The binder covers a surface of a bacterial 2'-5' RNA ligase family protein where a helix rich in charged residues lies beside a pair of strands and their connecting loop. It is a minibinder of 76 residues that meets this surface with two helices. Every structure and binding outcome here is computed, and none has been measured.

The target: MTSSTEAPLLVTAELEPEAFARLDGLRRRYFPPERNVIPAHVSLFHHLPASEQDAVEAALEVVSERPAPTLRFTKLRSLGRGMAVDVEAPGLSPVHRELSRAFAEWLTPQDRQPFRPHVTLMNKAAVEEAKAALEELSADWSAFDSHAPALLLWRYLGGPWEPVRRFPFTGRAG

The starting design: SEEEKKLEEMVKDFILAYESYLEMRKFYKEITGKPGSPVLDEEFKMLNEYMEKLIKKAKELGRDDLVKELEELKKQ

Predicted complex (target, then binder):
Amino acid sequence: MTSSTEAPLLVTAELEPEAFARLDGLRRRYFPPERNVIPAHVSLFHHLPASEQDAVEAALEVVSERPAPTLRFTKLRSLGRGMAVDVEAPGLSPVHRELSRAFAEWLTPQDRQPFRPHVTLMNKAAVEEAKAALEELSADWSAFDSHAPALLLWRYLGGPWEPVRRFPFTGRAG
Amino acid sequence: SEEEKKLEEMVKDFILAYESYLEMRKFYKEITGKPGSPVLDEEFKMLNEYMEKLIKKAKELGRDDLVKELEELKKQ
């Protein structure tokens, strides 16, 4: 059992219930069940130091003081052994940028990559299974709109994630 | 109807997501010894609110079969 005090932290954008049900349901349909151990998510940061949790939480409190960003789930794309849906989220870009500045000293190379939000629907399958699944889903796929009600902080436990704290977006739109 | 077919797909997806979420809560309890967390409780609340919207829509469309399926899921 992994000690939670040393496990790295992750940040995701929360999916509102309708989008979550759709995307997480697709993960349950397509993701190999023994590898599908986390909910559908849009990652912002994959590896932040546990020792800096208070600073991470403080930054999340600050950036969440704004209207909930819209999300547009656009095109499906191949991951080779899986598939993902791309997300267009212009309102999430400044959130990610501000957090990147706050976390600059701690960012891993992965988290310094350009922000390209997405939801992984399937991964670690056989290539032929992934190709067939992508073709099947693409036949009736349509882009759809949603929003991110909150940012979520998690702890990585070696496979599953431990939920740490929810930071709802609380800003006034008008 | 097209509206009914859309609802059927939404309910199917929701059932799968809801069951996966219940499994995640069981896993959390097994690993930590805690019955839940503030994050998981809020996510569950939001999912249940959405379930009620699906039930309402199913009733509006006369789909008592879907209402029953969702009501049974709620009992878990």

Each trial edits the template, meaning the best design so far, and is compared with it. The starting design is the first template.

## Trial 1: Phe14, Leu40 and Glu43

What is the predicted outcome of leucine in place of the binder's Phe14, isoleucine in place of Leu40 and aspartate in place of Glu43? A reduction in binding, so the template stays.

In the template, Phe14 rests on the target's Ala21, Leu40 on its Pro163, and Glu43 against its like-charged Glu14. The variant cannot be placed reliably on the target, so its contacts are unknown. Even conservative edits change reach and shape, which may spoil the fit.

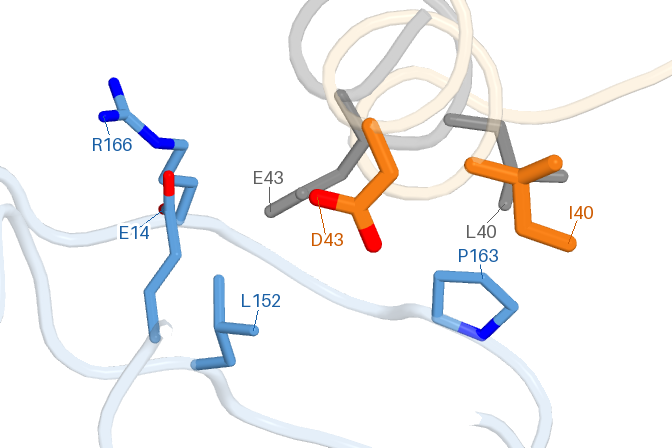
Aspartate in place of Glu43 and isoleucine in place of Leu40 with the target's Glu14, Leu152, Pro163 and Arg166, showing old side chains in gray, new ones in orange and target residues in blue. In every panel, a dashed line is a polar contact in that particular model; the text counts only contacts that most of the models share.

## Trial 2: Ile31, Ser37 and Pro38

How does the binder fare with glutamine in place of Ile31, asparagine in place of Ser37 and glutamate in place of Pro38? It is predicted to fare far better, and this variant becomes the template.

Ile31 only grazes the target's Leu157, whereas Gln31 lies against it. In the binder's loop, Asn37 turns a faint touch into a hydrogen bond with the backbone of the target's Pro163. Pro38 has no lasting contact, but Glu38 reaches the target's Arg166, where a negative charge plausibly suits. Elsewhere, the binder's Met24 meets Trp154 and its Glu43 leaves Glu14. The gain belongs to the three edits together.

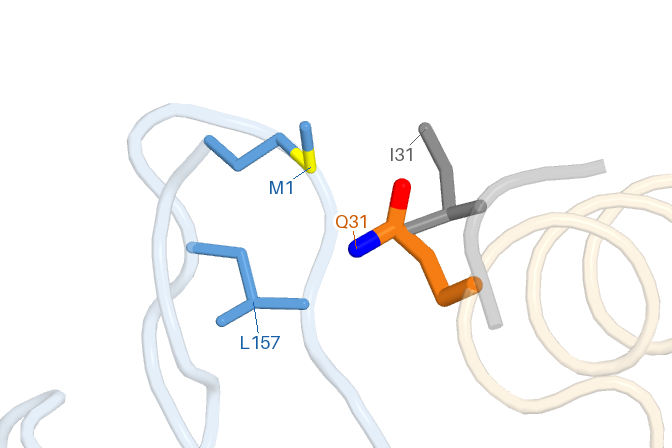
Glutamine in place of Ile31, with the target's Met1 and Leu157.

## Trial 3: Ser20, Tyr28 and Met46

Do threonine in place of Ser20, phenylalanine in place of Tyr28 and glutamate in place of Met46 reduce binding? Yes, the predicted reduction is large, and none is kept.

The template's Ser20 hydrogen-bonds to the target's Asp24 and Arg28, Tyr28 covers Glu162 and Pro163, and Met46 lies against Glu14 and Pro17. The variant has no trustworthy bound structure. An added methyl group, a missing hydroxyl or an acid placed near the target's Glu14 could each be responsible.

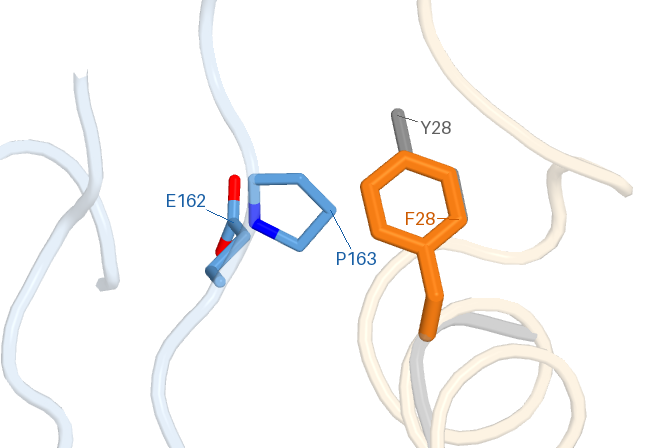
Phenylalanine in place of Tyr28 with the target's Glu162 and Pro163, the variant laid onto the earlier design's pose.

## Trial 4: Asn37

Does threonine in place of Asn37 leave the binder better or worse off? Worse, by prediction, so asparagine stays.

Threonine still touches the target's Pro163 but makes no hydrogen bond to its backbone. The binder's Phe27 also loses Leu157, and its Glu43 returns to the target's Glu14. As this is a lone edit, it suggests that asparagine's longer reach and amide group matter here more than contact alone.

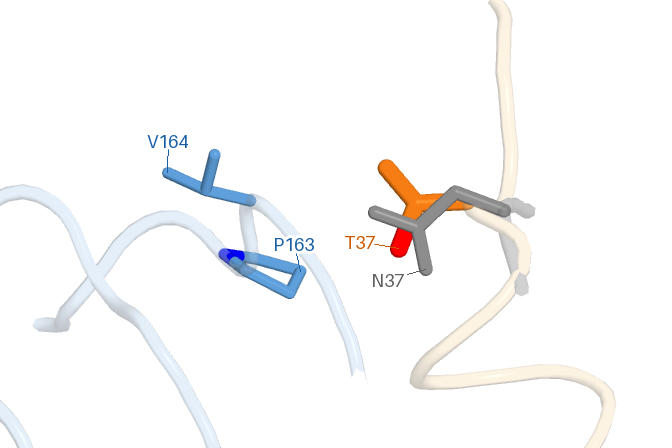
Threonine in place of Asn37, with the target's Pro163 and Val164.

## Trial 5: Glu43

Does methionine in place of Glu43 make a stronger binder? Yes, it is predicted to be stronger, and it enters the template.

Glutamate hardly reaches the target's Phe20, while methionine settles against the ring. A flexible, nonpolar side chain suits an aromatic neighbor, and the edit also removes a negative charge from the vicinity of the target's Glu14. Both effects may contribute.

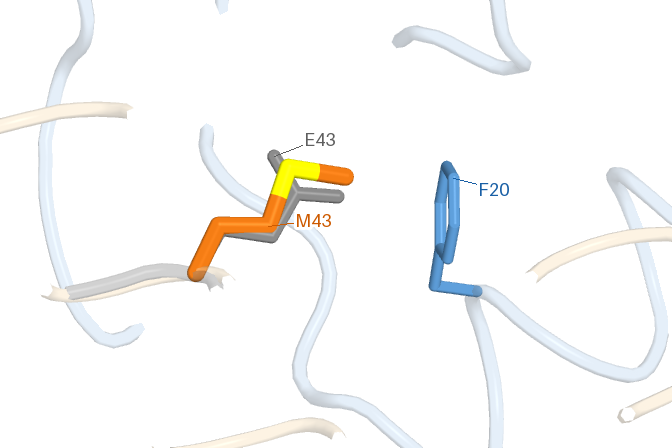
Methionine in place of Glu43, with the target's Phe20.

## Trial 6: Gln31, Met46 and Tyr50

Is the variant with tryptophan in place of Gln31, valine in place of Met46 and lysine in place of Tyr50 predicted to be the better binder? No, it is predicted to be far worse and is set aside.

Trp31 keeps the target's Leu157 and adds Pro160. The shorter Val46 keeps Pro17 but loses Glu14, while Lys50 gains a salt bridge with Glu18 and gives up Pro17. The whole binder moves, picking up contacts with the target's Phe20 and Val164 while its Asp13, Phe14 and Ala17 lose those with Arg22, Ala21 and Asp24, respectively. The new contacts apparently cannot make up for the disturbed fit along the target's helix.

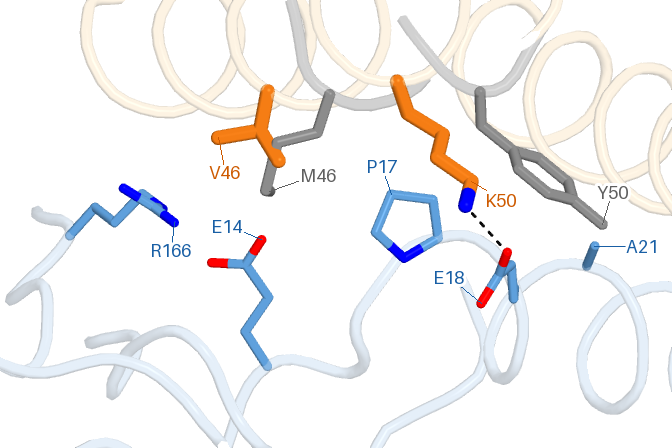
Lysine in place of Tyr50 and valine in place of Met46, with the target's Glu14, Pro17, Glu18, Ala21 and Arg166.

## Trial 7: Gln31

What is the predicted outcome of valine in place of Gln31? No meaningful shift, and the template keeps glutamine.

Both side chains rest against the target's Leu157. Since a small nonpolar residue serves about as well, the glutamine's amide seems unnecessary for this contact.

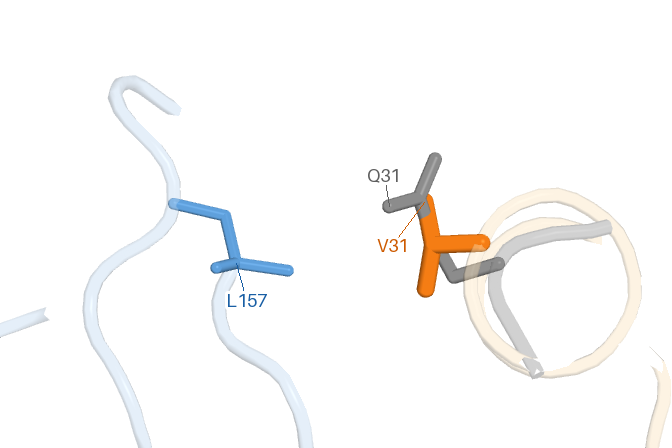
Valine in place of Gln31, with the target's Leu157.

## Trial 8: Glu9, Phe27 and Asn37

How does the binder fare with lysine in place of Glu9, histidine in place of Phe27 and serine in place of Asn37? It fares far worse in the prediction, and the template stands.

Glu9 skims the target's Arg29, and lysine puts a like charge beside that arginine. Phe27 covers the target's Leu157 and Pro160, but the smaller, more polar histidine holds neither. Ser37 loses the hydrogen bond to Pro163, as threonine does. All three edits are plausible liabilities, and their shares cannot be separated.

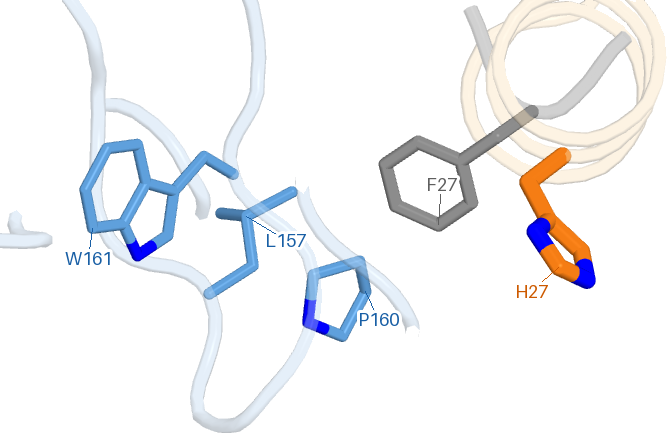
Histidine in place of Phe27, with the target's Leu157, Pro160 and Trp161.

## Trial 9: Leu16, Glu42 and Tyr50

Do phenylalanine in place of Leu16, threonine in place of Glu42 and tryptophan in place of Tyr50 reduce binding? Yes, predicted binding falls sharply, and the edits are dropped.

Each new residue keeps the same target partners: Gly25 and Arg28 for Phe16, Arg166 for Thr42, and Pro17 and Glu18 for Trp50. The binder's Ser20 loses its hydrogen bond to Arg28. Added bulk near that arginine or the loss of an acid beside Arg166 might matter, but the contacts do not explain so large a fall.

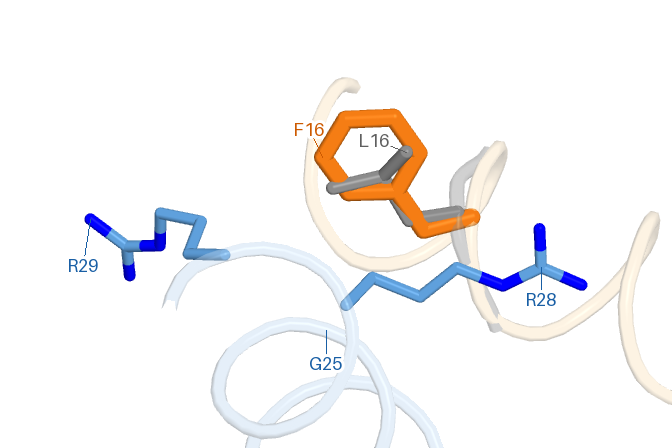
Phenylalanine in place of Leu16, with the target's Gly25, Arg28 and Arg29.

## Trial 10: Lys12, Ala17 and Phe27

Do histidine in place of Lys12, arginine in place of Ala17 and tyrosine in place of Phe27 leave the binder better or worse off? Far worse, as modelled, so none carries forward.

In the template, Lys12 is near the target's like-charged Arg29, Phe27 covers Leu157 and Pro160, and Ala17 nestles among Phe20, Ala21 and Asp24. No dependable placement emerges for the variant. Arginine may be too large for the alanine's niche, though it is not tested alone.

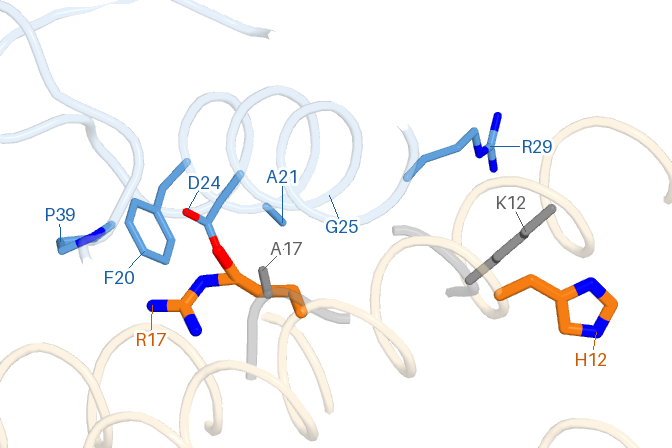
Arginine in place of Ala17 and histidine in place of Lys12, with the target's Phe20, Ala21, Asp24, Gly25 and Arg29.

## Trial 11: Glu9, Glu19 and Thr32

Do aspartate in place of Glu9 and lysines in place of Glu19 and Thr32 make a stronger binder? No, it is predicted to be weaker, and the template is unchanged.

Glu19 forms a salt bridge with the target's Arg28, while Glu9 and Thr32 brush Arg29 and Glu162. None of the replacements holds a contact. Nearby interactions rearrange, with the binder's Tyr28 gaining a hydrogen bond to the backbone of Trp161 and its Ser20 losing one to Asp24. Reversing the charge opposite Arg28 is a likely cost.

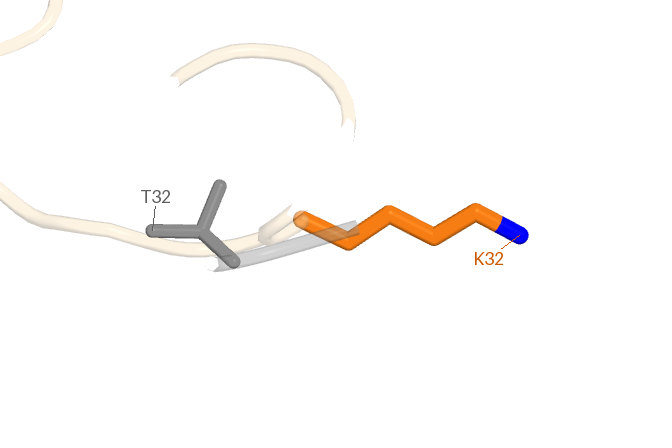
Lysine in place of Thr32, with the old binder laid onto the new pose and no target residue close enough to be drawn.

## Trial 12: Met10, Phe14 and Glu38

Is the variant with leucine in place of Met10, methionine in place of Phe14 and glutamine in place of Glu38 predicted to be the better binder? No, it is predicted to be worse and is not adopted.

Met10 scarcely touches the target's Glu18, whereas Leu10 lies against Arg22. Gln38 stays on the target's Arg166 and adds a hydrogen bond to its backbone. Met14, however, only grazes Ala21, which the phenylalanine ring covers. Losing that cover, or the negative charge near Arg166, may outweigh the gains.

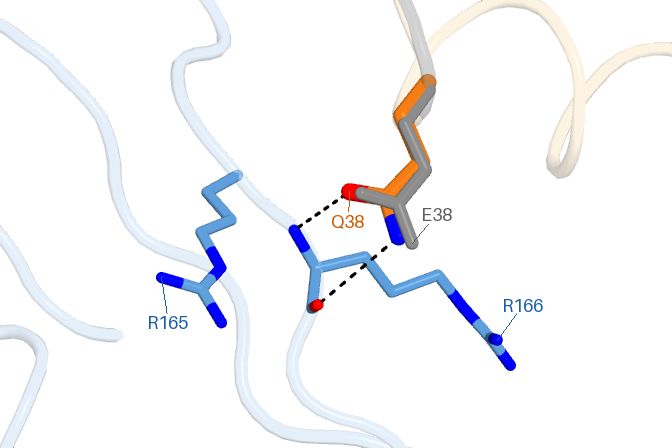
Glutamine in place of Glu38, with the target's Arg165 and Arg166.

## Trial 13: Leu40

What is the predicted outcome of glutamate in place of Leu40? A large reduction in binding, so leucine stays.

Glutamate still lies against the target's Pro163, but a proline ring offers its charge no partner. The binder's Ala17 loses Asp24, its Ser20 loses the hydrogen bond to Arg28, and its Met24 loses Trp154, although its Lys34 gains a salt bridge with Glu162. A charge at this nonpolar spot appears to unsettle the wider interface.

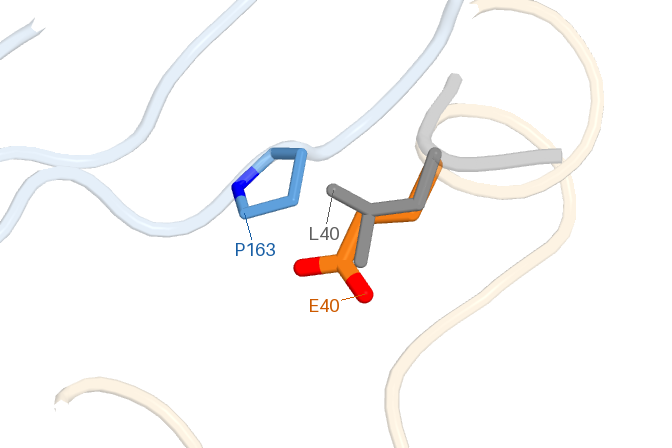
Glutamate in place of Leu40, with the target's Pro163.

## Trial 14: Asp13, Glu23 and Met46

How does the binder fare with threonine in place of Asp13, tyrosine in place of Glu23 and glutamine in place of Met46? It is expected to fare worse, and the template is retained.

Asp13 rests on the target's Arg22 and forms a salt bridge with Arg29, while Glu23 forms one with Arg28. Their neutral replacements only skim the target. Gln46 keeps Pro17 but loses Glu14. The backbone of the binder's Leu16 gains a hydrogen bond to Arg28 and its Asn37 sits closer on Pro163, which probably does not offset the missing charge pairs.

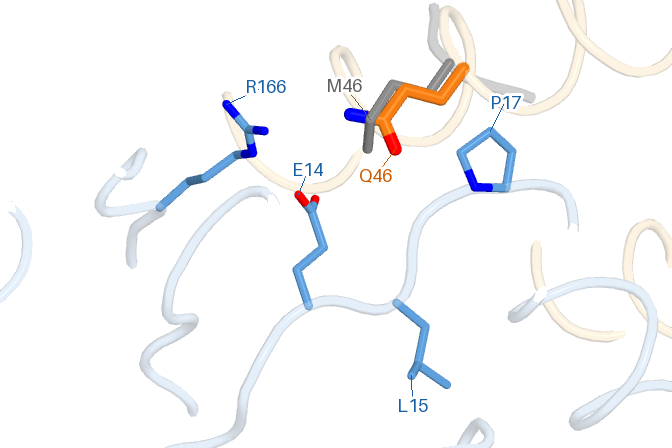
Glutamine in place of Met46, with the target's Glu14, Leu15, Pro17 and Arg166.

## Trial 15: Ser20, Met24 and Val39

Do glutamine in place of Ser20, isoleucine in place of Met24 and threonine in place of Val39 reduce binding? Yes, the computed loss is large, and the edits are discarded.

Gln20 makes neither of serine's hydrogen bonds to the target's Asp24 and Arg28. Ile24 keeps Pro39 but falls short of Trp154, and Thr39 keeps Pro163 but loses Arg165 and Arg166. The binder's Glu23 also loses its salt bridge with Arg28, and its Gln31 leaves Leu157. The fit seems to loosen across both helix and strands, with no single edit shown to be the cause.

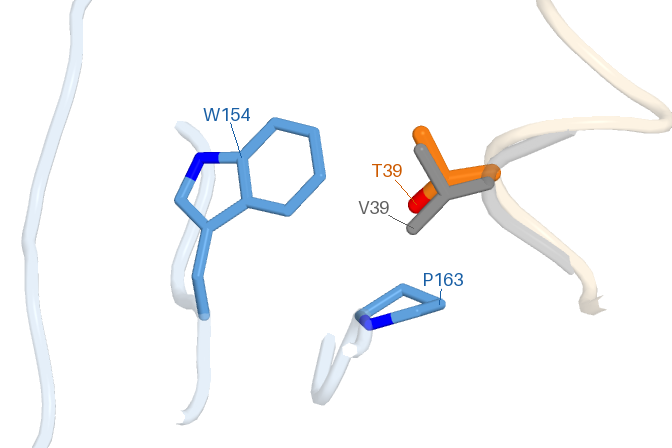
Threonine in place of Val39 with the target's Trp154 and Pro163, the old binder laid onto the new pose.

## The overall best design

The best design is the template from trial 5, carrying Gln31, Asn37, Glu38 and Met43. It is predicted to bind far better than the starting design, and its interface is modelled with confidence.

Its sequence: SEEEKKLEEMVKDFILAYESYLEMRKFYKEQTGKPGNEVLDEMFKMLNEYMEKLIKKAKELGRDDLVKELEELKKQ

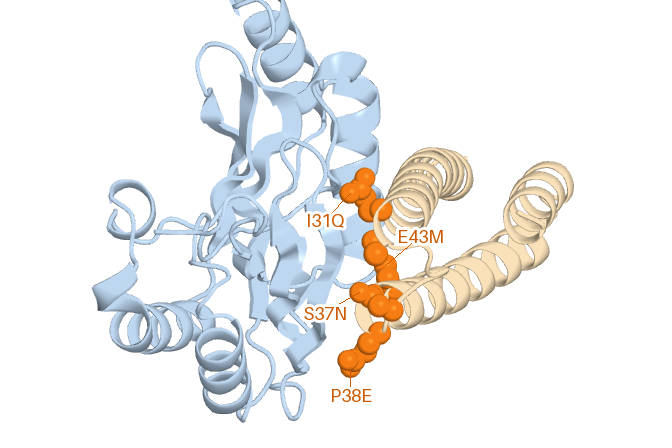
The whole final complex, with the target in pale blue, the binder in pale orange and the side chains that differ from the start as orange spheres.

## What does this target want from a binder?

Single edits give the clearest guidance. The predictions favor asparagine at binder position 37, bonded to the backbone of the target's Pro163, and a nonpolar leucine at 40 against that proline's ring. They favor methionine over glutamate at 43, facing the target's Phe20. At 31, glutamine and valine serve about equally against Leu157.

Grouped edits give less certain guidance. Along the target's helix, the predictions favor acids at binder positions 13, 19 and 23 opposite Arg28 and Arg29, with small residues between them: alanine at 17 and a hydrogen-bonding serine at 20. Around these, the binder's Phe14 and Leu16 cover Ala21 and Gly25, and its Met46 and Tyr50 cover Pro17. Toward the strands, the favored design keeps Met24 on the target's Trp154, Phe27 on Leu157 and Pro160, Tyr28 and Val39 on Pro163, and glutamates at 38 and 42 beside Arg166.

The predictions argue against a negative charge at binder position 40 and against giving up the hydrogen bond at 37. More tentatively, they disfavor lysines facing the target's arginines, bulk at 17 or 20, and a new salt bridge or hydrogen bond that comes at the cost of existing close contacts.